Nanobody mutations against a ferritin/DPS domain-containing protein

The binder covers a helical surface on a ferritin/DPS domain-containing protein from Pseudomonadota. Two stretches of the target, far apart in sequence, form this surface and present a mix of aromatic, small and charged residues.

Target sequence, possibly one domain of the full protein: MSKIQVLKTLHATLKSFTFEMQKYHWMIKGKGFYELHKAFEGLYNWGFEQEDEIAERLLIIGDKPLLNLTEVMQLNQINVLPENELTEANMINNLKNSFDVFLNLARQGLELCENDVGTDSLLSDFIADVEKQAWMLKAYLA

Starting nanobody (VHH) sequence: QVQLQESGGGLVQAGGSLRLSCAASGSNRRFYFMGWYRQAPGKQREFVAISFLGFLFSAGSVKGRFTISRDNAKNTVYLQMNSLEPEDTAVYYCNVFLGSRDYWGQGTQVTVSA

Backbone model:
């Protein structure tokens, strides 16, 4: 997989994640509602910003971001929960799994940067953010 | 050049309340990880509360008494401290995690008298 293919896959996966977190924000119910409703909002705002970072990096290095939803659906690597599975437990489990998908993709891309220090820096910061999120989520759930 | 401006500390009687605030600036990146730590005389710095990506989490020792909140438009976190006890006396530090680094404020003194 090339650096460009990883970046496009990340773009698709982040776009899908952002929408998935919006779904969780809308549909979360139960005793965890107030905390999780706000948390999923923070997550989709983070997702929007990461999409922009990846898309602009692709343009800076002479390529294009994904420009249609068909490509997004085809390249997405995270699980998209159907309506009948939108429970708190499933949302949290899918969030944890989505962090693992992001780390795997970004680490693959990091190995492909060669002398592209701009992409290296972007992916390194993204990895650090996701690692901290995953660690804090684990602590929150303990 | 991340800069953290803390305020709201002071002297309060036991059972009282204080609200701390911390405004972050000096980066064109968004501040997703902002929180509070404290250090009492002769002790190590300890975690109090954090706001991370919309999650809010407080240490067990202050849960139910201290509440963290956040104003994203101002890049500001607040620590509402209720039912204060003398053992809450400490310097309270704002913390930001950004770009694989921890940044710290100068600290604000909270003193709870019996």
């Amino acid at each position: 997989m090339s650096k460009i293919q990883v970046l496009k896959t990340l773009h698709a996966t982040l776009k899908s994640f952002t929408f998935e977190m919006q779904k969780y924000h809308w549909m979360i119910k139960g005793k965890g509602f107030y905390e999780l409703h706000k948390a999923f909002e923070g997550l989709y705002n983070w997702g929007f910003e990461q999409e922009d970072e990846i898309a602009e990096r692709l343009l800076i290095i002479g390529d294009k971001p994904l420009l249609n939803l068909t490509e997004v659906m085809q390249l997405n690597q995270i699980n998209v929960l159907p309506e009948n599975e939108l429970t708190e437990a499933n949302m949290i489990n899918n969030l944890k799994n989505s962090f693992d998908v992001f780390l795997n993709l970004a680490r693959q891309g990091l190995e492909l940067c060669e002398n592209d220090v701009g992409t290296d820096s972007l992916l390194s910061d993204f990895i650090a953010d996701v690692e901290k999120q995953a660690w804090m989520l684990k602590a929150y759930l303990a | 050049q991340v800069q953290l401006q803390e305020s709201g500390g002071g002297l309060v009687q036991a059972g009282g309340s204080l609200r701390l605030s911390c405004a972050a600036s000096g980066s064109n990146r968004r501040f997703y990880f902002m929180g509070w730590y404290r250090q009492a005389p002769g002790k190590q710095r300890e975690f109090v509360a954090i706001s991370f990506l919309g999650f809010l989490f407080s240490a067990g020792s202050v849960k139910g008494r201290f509440t963290i909140s956040r104003d994203n438009a101002k890049n500001t976190v607040y620590l509402q401290m209720n039912s204060l006890e003398p053992e809450d006396t400490a310097v309270y530090y704002c913390n930001v995690f950004l770009g694989s680094r921890d940044y710290w404020g100068q600290g604000t003194q909270v003193t709870v008298s019996a």

All structures and outcomes here are computed, not measured, with each effect judged from how a predicted interface rates. Numbering is sequential along each chain and follows no antibody scheme. Every mutation is in the binder and is made on the reference, the best design so far. The first reference is the starting nanobody, which cannot be placed reliably on the target.

1. Phenylalanine 33 to arginine puts a charge at an aromatic CDR1 position with no established contacts. The variant ranks lower. Its placement is also uncertain, so contacts cannot explain the loss.

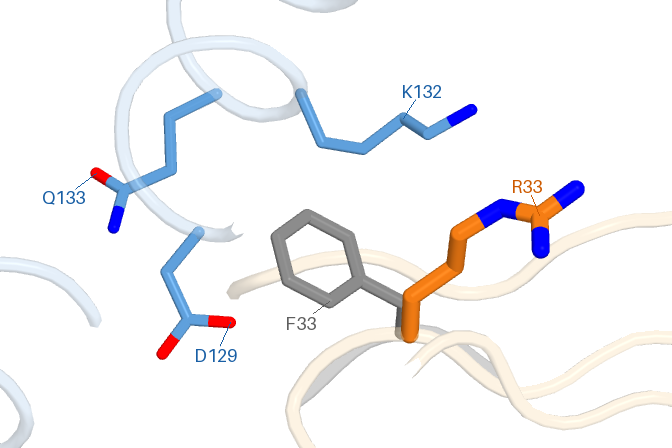
Phenylalanine 33 to arginine near target Asp129, Lys132 and Gln133, with the old side chain gray, the new one orange and target residues blue. Here and below, any dashes link polar atoms that lie close in one sampled model; the text follows the consensus of the predictions, so the two can differ.

2. Arginine 29 to phenylalanine, glycine 54 to serine, leucine 56 to glycine and phenylalanine 97 to leucine alter all three CDRs, at positions with unknown partners. Together they are predicted to be harmful. No dependable pose emerges to single out a cause.

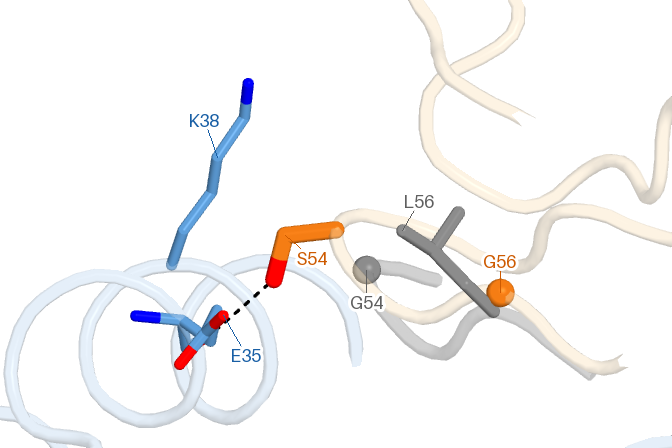
Glycine 54 to serine and leucine 56 to glycine near target Glu35 and Lys38, with the old binder laid onto the new pose.

3. Tyrosine 32 to leucine and phenylalanine 33 to proline in CDR1 accompany phenylalanine 55 to valine and phenylalanine 57 to leucine in CDR2. Predicted binding is reduced. The pose stays unresolved, though removing four rings plausibly costs packing surface.

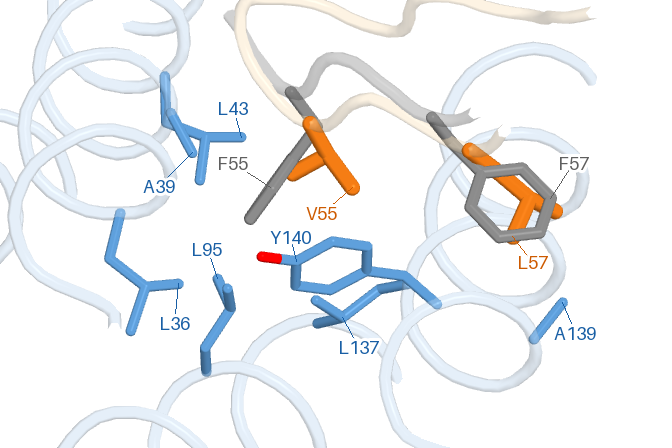
Phenylalanine 55 to valine and phenylalanine 57 to leucine, with target residues including Ala39, Ala139 and Tyr140.

4. Tyrosine 32 to lysine replaces a CDR1 ring with a flexible, positive chain. The result is a predicted loss, with no trustworthy contacts to account for it.

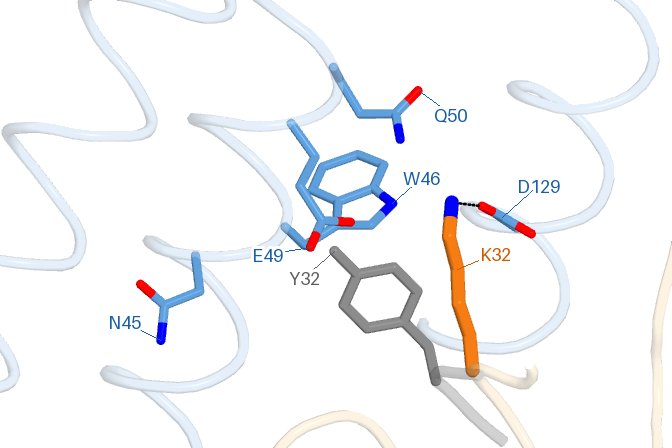
Tyrosine 32 to lysine near target Trp46, Glu49 and Gln50.

5. Aspartate 102 to leucine exchanges an acid in CDR3 for a hydrophobic side chain. This variant ranks below the reference. Neither design settles clearly on the target, so the cause remains open.

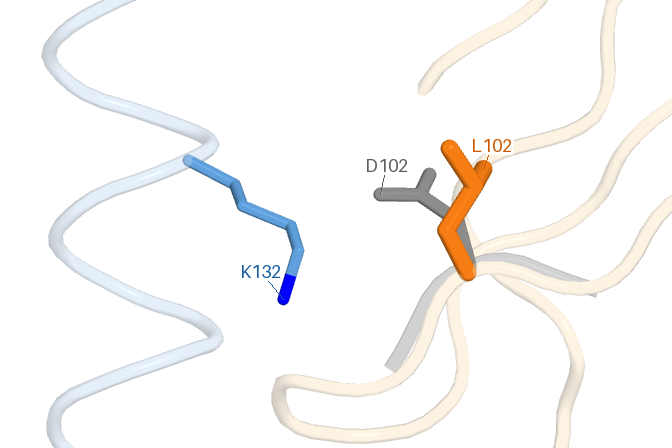
Aspartate 102 to leucine near target Lys132.

6. Leucine 56 to methionine gives CDR2 an unbranched side chain of similar size. Predicted binding is essentially unchanged, as might be expected of a conservative swap. The pose remains uncertain, and the mutation is not kept.

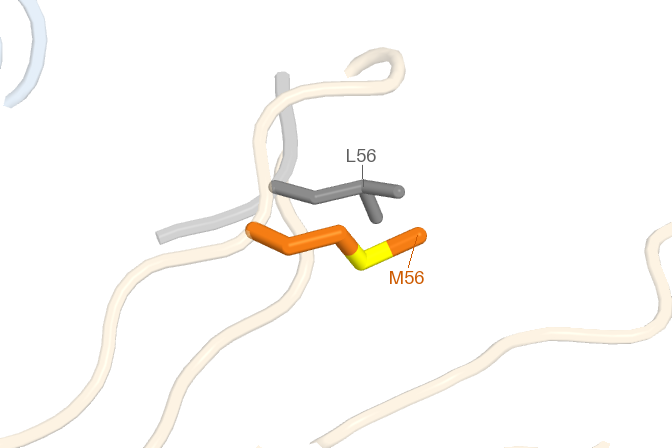
Leucine 56 to methionine, with no target residue close enough to draw.

7. Tyrosine 32 to glutamate introduces a negative charge into CDR1. It is expected to reduce affinity, and the placement is still unclear. Since both charges do worse than tyrosine, loss of the ring may matter more than the sign of the charge.

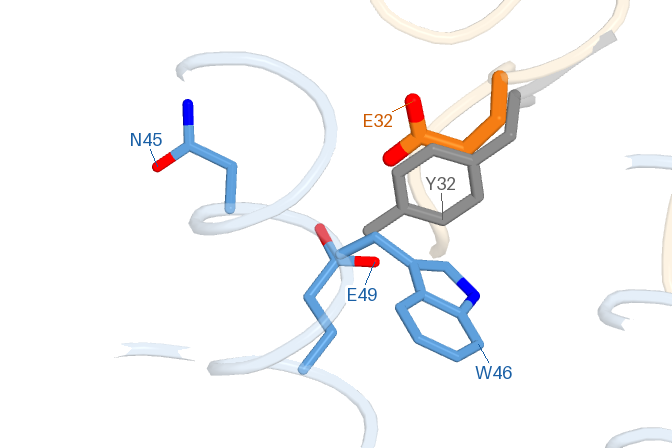
Tyrosine 32 to glutamate near target Asn45, Trp46 and Glu49.

8. Glycine 54 to aspartate adds a short acid at a CDR2 position with no established contacts. The variant ranks far higher and becomes the reference. The binder now has a well-defined pose, with its Asp54 resting against target Lys38. Opposite charges may help, although no salt bridge is modelled, and replacing glycine may also steady the loop.

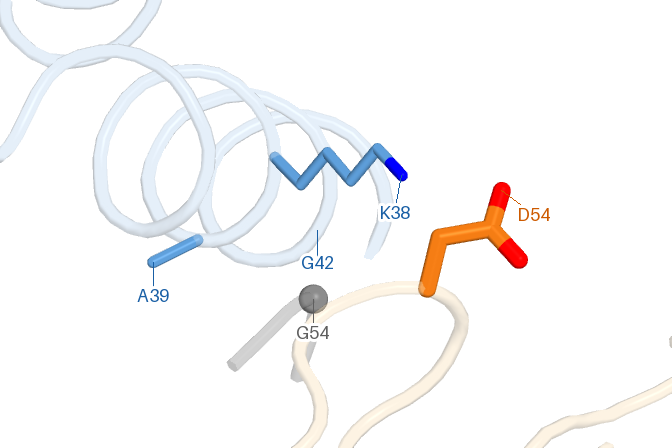
Glycine 54 to aspartate near target Lys38, Ala39 and Gly42.

9. Arginine 30 to tryptophan changes a CDR1 residue that forms a salt bridge with target Glu49. The predicted loss is large, and the binder can no longer be placed reliably. A bulky neutral ring cannot reproduce the charge pair, which probably helps anchor CDR1.

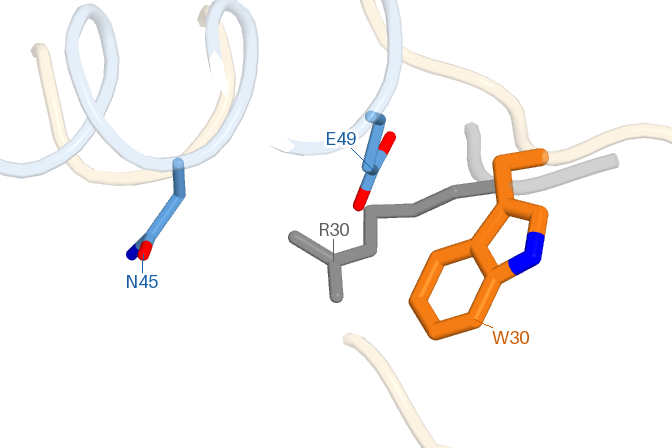
Arginine 30 to tryptophan near target Asn45 and Glu49.

10. Serine 100 to glycine removes the side chain of a CDR3 residue hydrogen bonded to target Asp125. The mutation is predicted to be harmless but brings no clear gain, so serine stays. Glycine only grazes target Asp125 and Ala128, while binder Phe55 picks up contact with target Lys38. Either the hydrogen bond contributes little or the new packing offsets it.

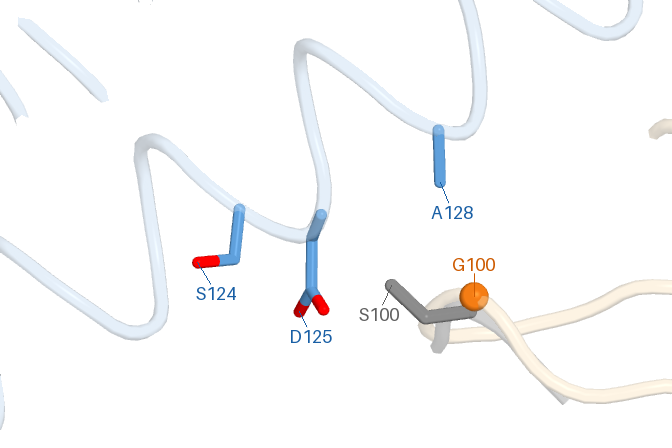
Serine 100 to glycine near target Ser124, Asp125 and Ala128.

11. Phenylalanine 52 to methionine in CDR2 comes with phenylalanine 97 to tyrosine, glycine 99 to arginine and serine 100 to tyrosine in CDR3. In the reference, Phe52 lies against target Gly42, Leu43, Trp46, Gln133 and Met136, and Phe97 against target Ala128 and Lys132. Binder Gly99 brushes target Asp125, to which Ser100 hydrogen bonds. Predicted binding is improved, and all four mutations enter the reference. Met52 retains target Gly42, Trp46 and Met136, Tyr97 keeps the same partners, and Tyr100 meets target Ser124 and Ala128. Arg99 forms a salt bridge with target Asp125, while binder Arg29 switches from that acid to target Asp129. Binder Tyr32 also gains a hydrogen bond to target Gln50. Fuller pairing with the acidic patch is a plausible reason, but no single mutation is isolated.

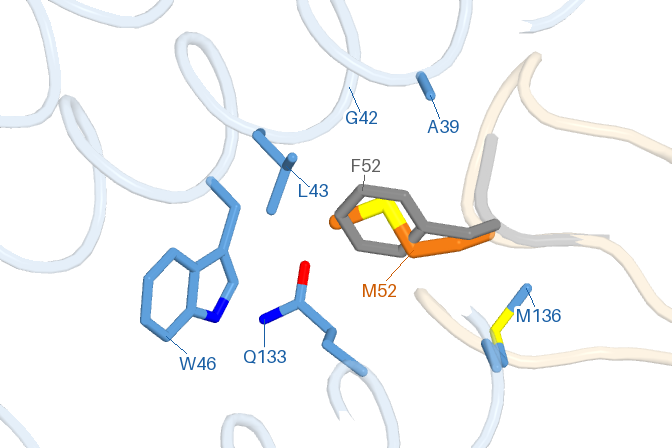
Phenylalanine 52 to methionine among target residues including Gly42, Trp46 and Met136.

12. This variant combines arginine 29 to glycine, phenylalanine 57 to tyrosine, tyrosine 97 to leucine and tyrosine 100 to methionine. Beforehand, Arg29 pairs with target Asp129, Phe57 sits against target Met136, Ala139 and Tyr140, and the two CDR3 tyrosines cover target Ser124, Ala128 and Lys132. It ranks far lower and has no dependable pose. The missing charge, a hydroxyl added in largely nonpolar surroundings or the lost CDR3 rings could each contribute.

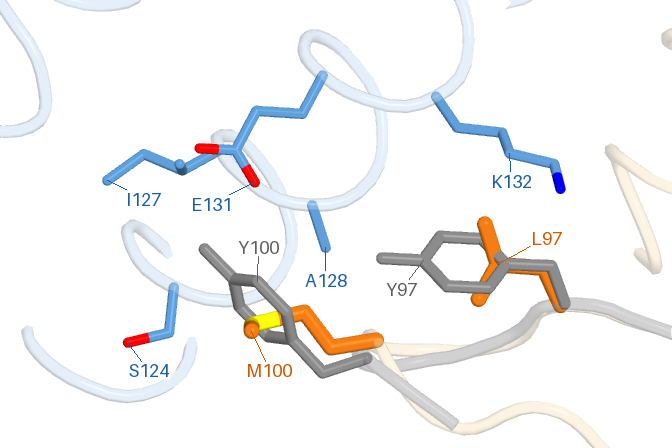
Tyrosine 100 to methionine and tyrosine 97 to leucine near target Ser124, Ala128 and Lys132, with the variant laid onto the earlier design's pose.

13. Methionine 52 to phenylalanine and tyrosine 97 to phenylalanine restore two starting residues, alongside leucine 53 to asparagine and tyrosine 100 to alanine. Leu53 in CDR2 only skims target Gly42 and Asn45, and the other three pack as in variant 11. The set is expected to reduce affinity sharply. Both phenylalanines resume their earlier contacts, Asn53 remains peripheral, and Ala100 hardly reaches target Asp125 and Ala128. Elsewhere, binder Arg29 moves from target Asp129 to Glu53, binder Tyr32 trades its bond to target Gln50 for the backbone of Asn45 and Trp46, and binder Phe57 leaves target Met136. This wider shift may explain more than the local changes do.

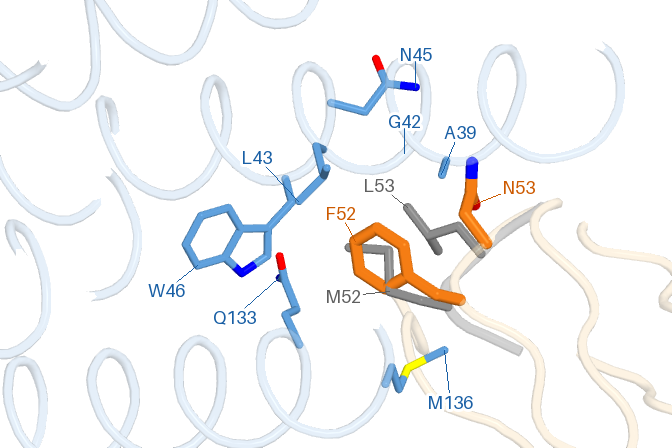
Methionine 52 to phenylalanine and leucine 53 to asparagine near target Gly42, Asn45, Trp46 and Met136.

14. Phenylalanine 33 to leucine changes the CDR1 ring that lies across target Asp129, Lys132, Gln133 and Met136. Predicted binding is greatly reduced, and the pose becomes uncertain. With arginine also unfavorable in variant 1, the position appears to need a broad, flat ring, which hydrophobicity alone does not replace.

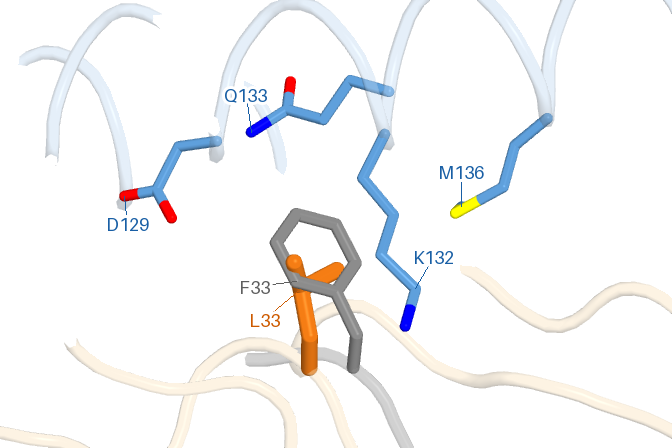
Phenylalanine 33 to leucine near target Asp129, Lys132, Gln133 and Met136.

15. Tyrosine 32 to asparagine joins methionine 52 to threonine, leucine 56 to histidine and phenylalanine 57 to valine. Tyr32 leans on target Trp46 and Glu49 and hydrogen bonds to Glu49 and Gln50. Met52 and Phe57 both meet target Met136 and its surroundings, while Leu56 just reaches target Glu35. A large predicted loss follows, leaving no reliable placement. Shortening three packing side chains probably strips the hydrophobic center, though their shares cannot be separated.

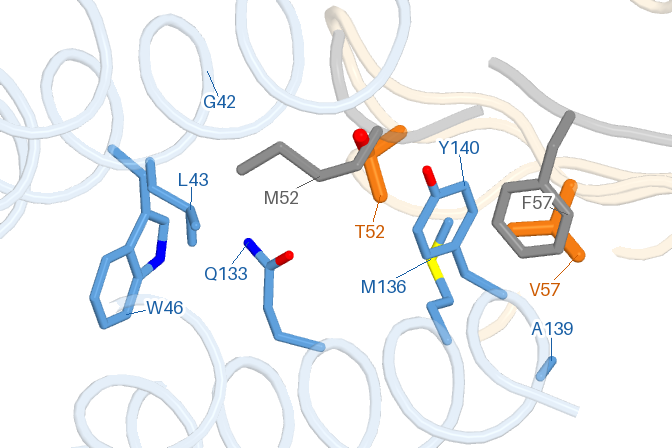
Methionine 52 to threonine and phenylalanine 57 to valine near target Trp46, Met136, Ala139 and Tyr140.

16. Tyrosine 100 to glycine removes the CDR3 ring resting on target Ser124 and Ala128. The mutation is predicted to be helpful and joins the reference. Glycine makes only faint contact with target Ala128, and binder Tyr32 loses its hydrogen bond to target Gln50, so contacts do not explain the gain. As serine and glycine rank alike in variant 10, relief from bulk is one possibility. The gain in variant 11 thus probably comes from among its other three mutations.

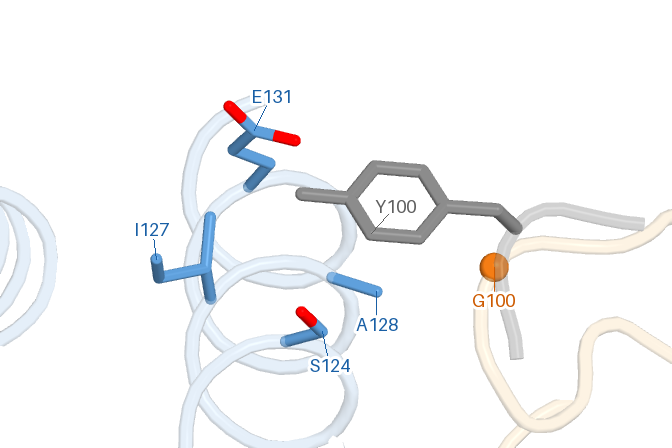
Tyrosine 100 to glycine near target Ser124, Ile127, Ala128 and Glu131.

17. Arginine 30 to lysine changes the CDR1 partner of target Glu49. The variant ranks about level with the reference, which keeps arginine. Lysine preserves the salt bridge, and the contrast with tryptophan suggests that positive charge is what counts here.

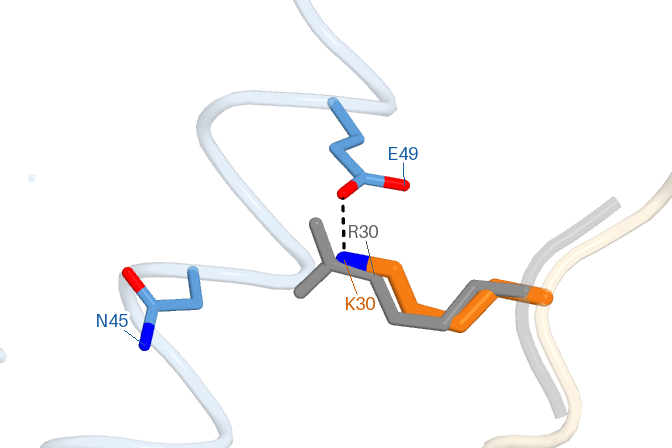
Arginine 30 to lysine near target Asn45 and Glu49.

The best design is variant 16, which ranks far above the start and has a confidently predicted interface. Relative to the start, it carries phenylalanine 52 to methionine, glycine 54 to aspartate, phenylalanine 97 to tyrosine, glycine 99 to arginine and serine 100 to glycine.

Final sequence: QVQLQESGGGLVQAGGSLRLSCAASGSNRRFYFMGWYRQAPGKQREFVAISMLDFLFSAGSVKGRFTISRDNAKNTVYLQMNSLEPEDTAVYYCNVYLRGRDYWGQGTQVTVSA

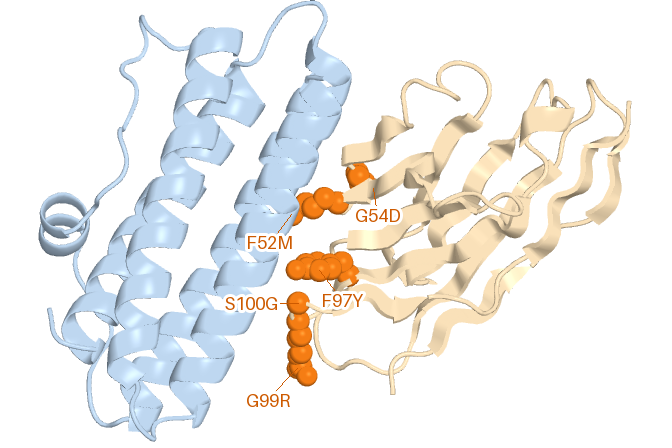
The whole final complex, with the target pale blue, the binder pale orange and side chains that differ from the start as orange spheres.

The predictions favor a binder with an aromatic, hydrophobic center over target Trp46, Trp135 and Met136. Binder Tyr32 and Phe33 have the most direct support, since every single replacement tried ranks lower. Binder Met52, Phe55 and Phe57 extend the modelled packing, Ile50 and framework Phe47 cover target Trp135, and Tyr97 lies on target Ala128 and Lys132, although none of these is tested alone.

Around that center, the predictions favor complementary charges: aspartate at binder position 54, the mutation that first yields a defined pose, and arginine or lysine at 30, facing target Glu49. Arginine at 99, facing target Asp125, fits the pattern but is tested only in combination. Position 100 is better small than aromatic. The changes to avoid are shrinking or charging the CDR1 rings, trading the positive charge at 30 for neutral bulk, and trimming several central side chains at once.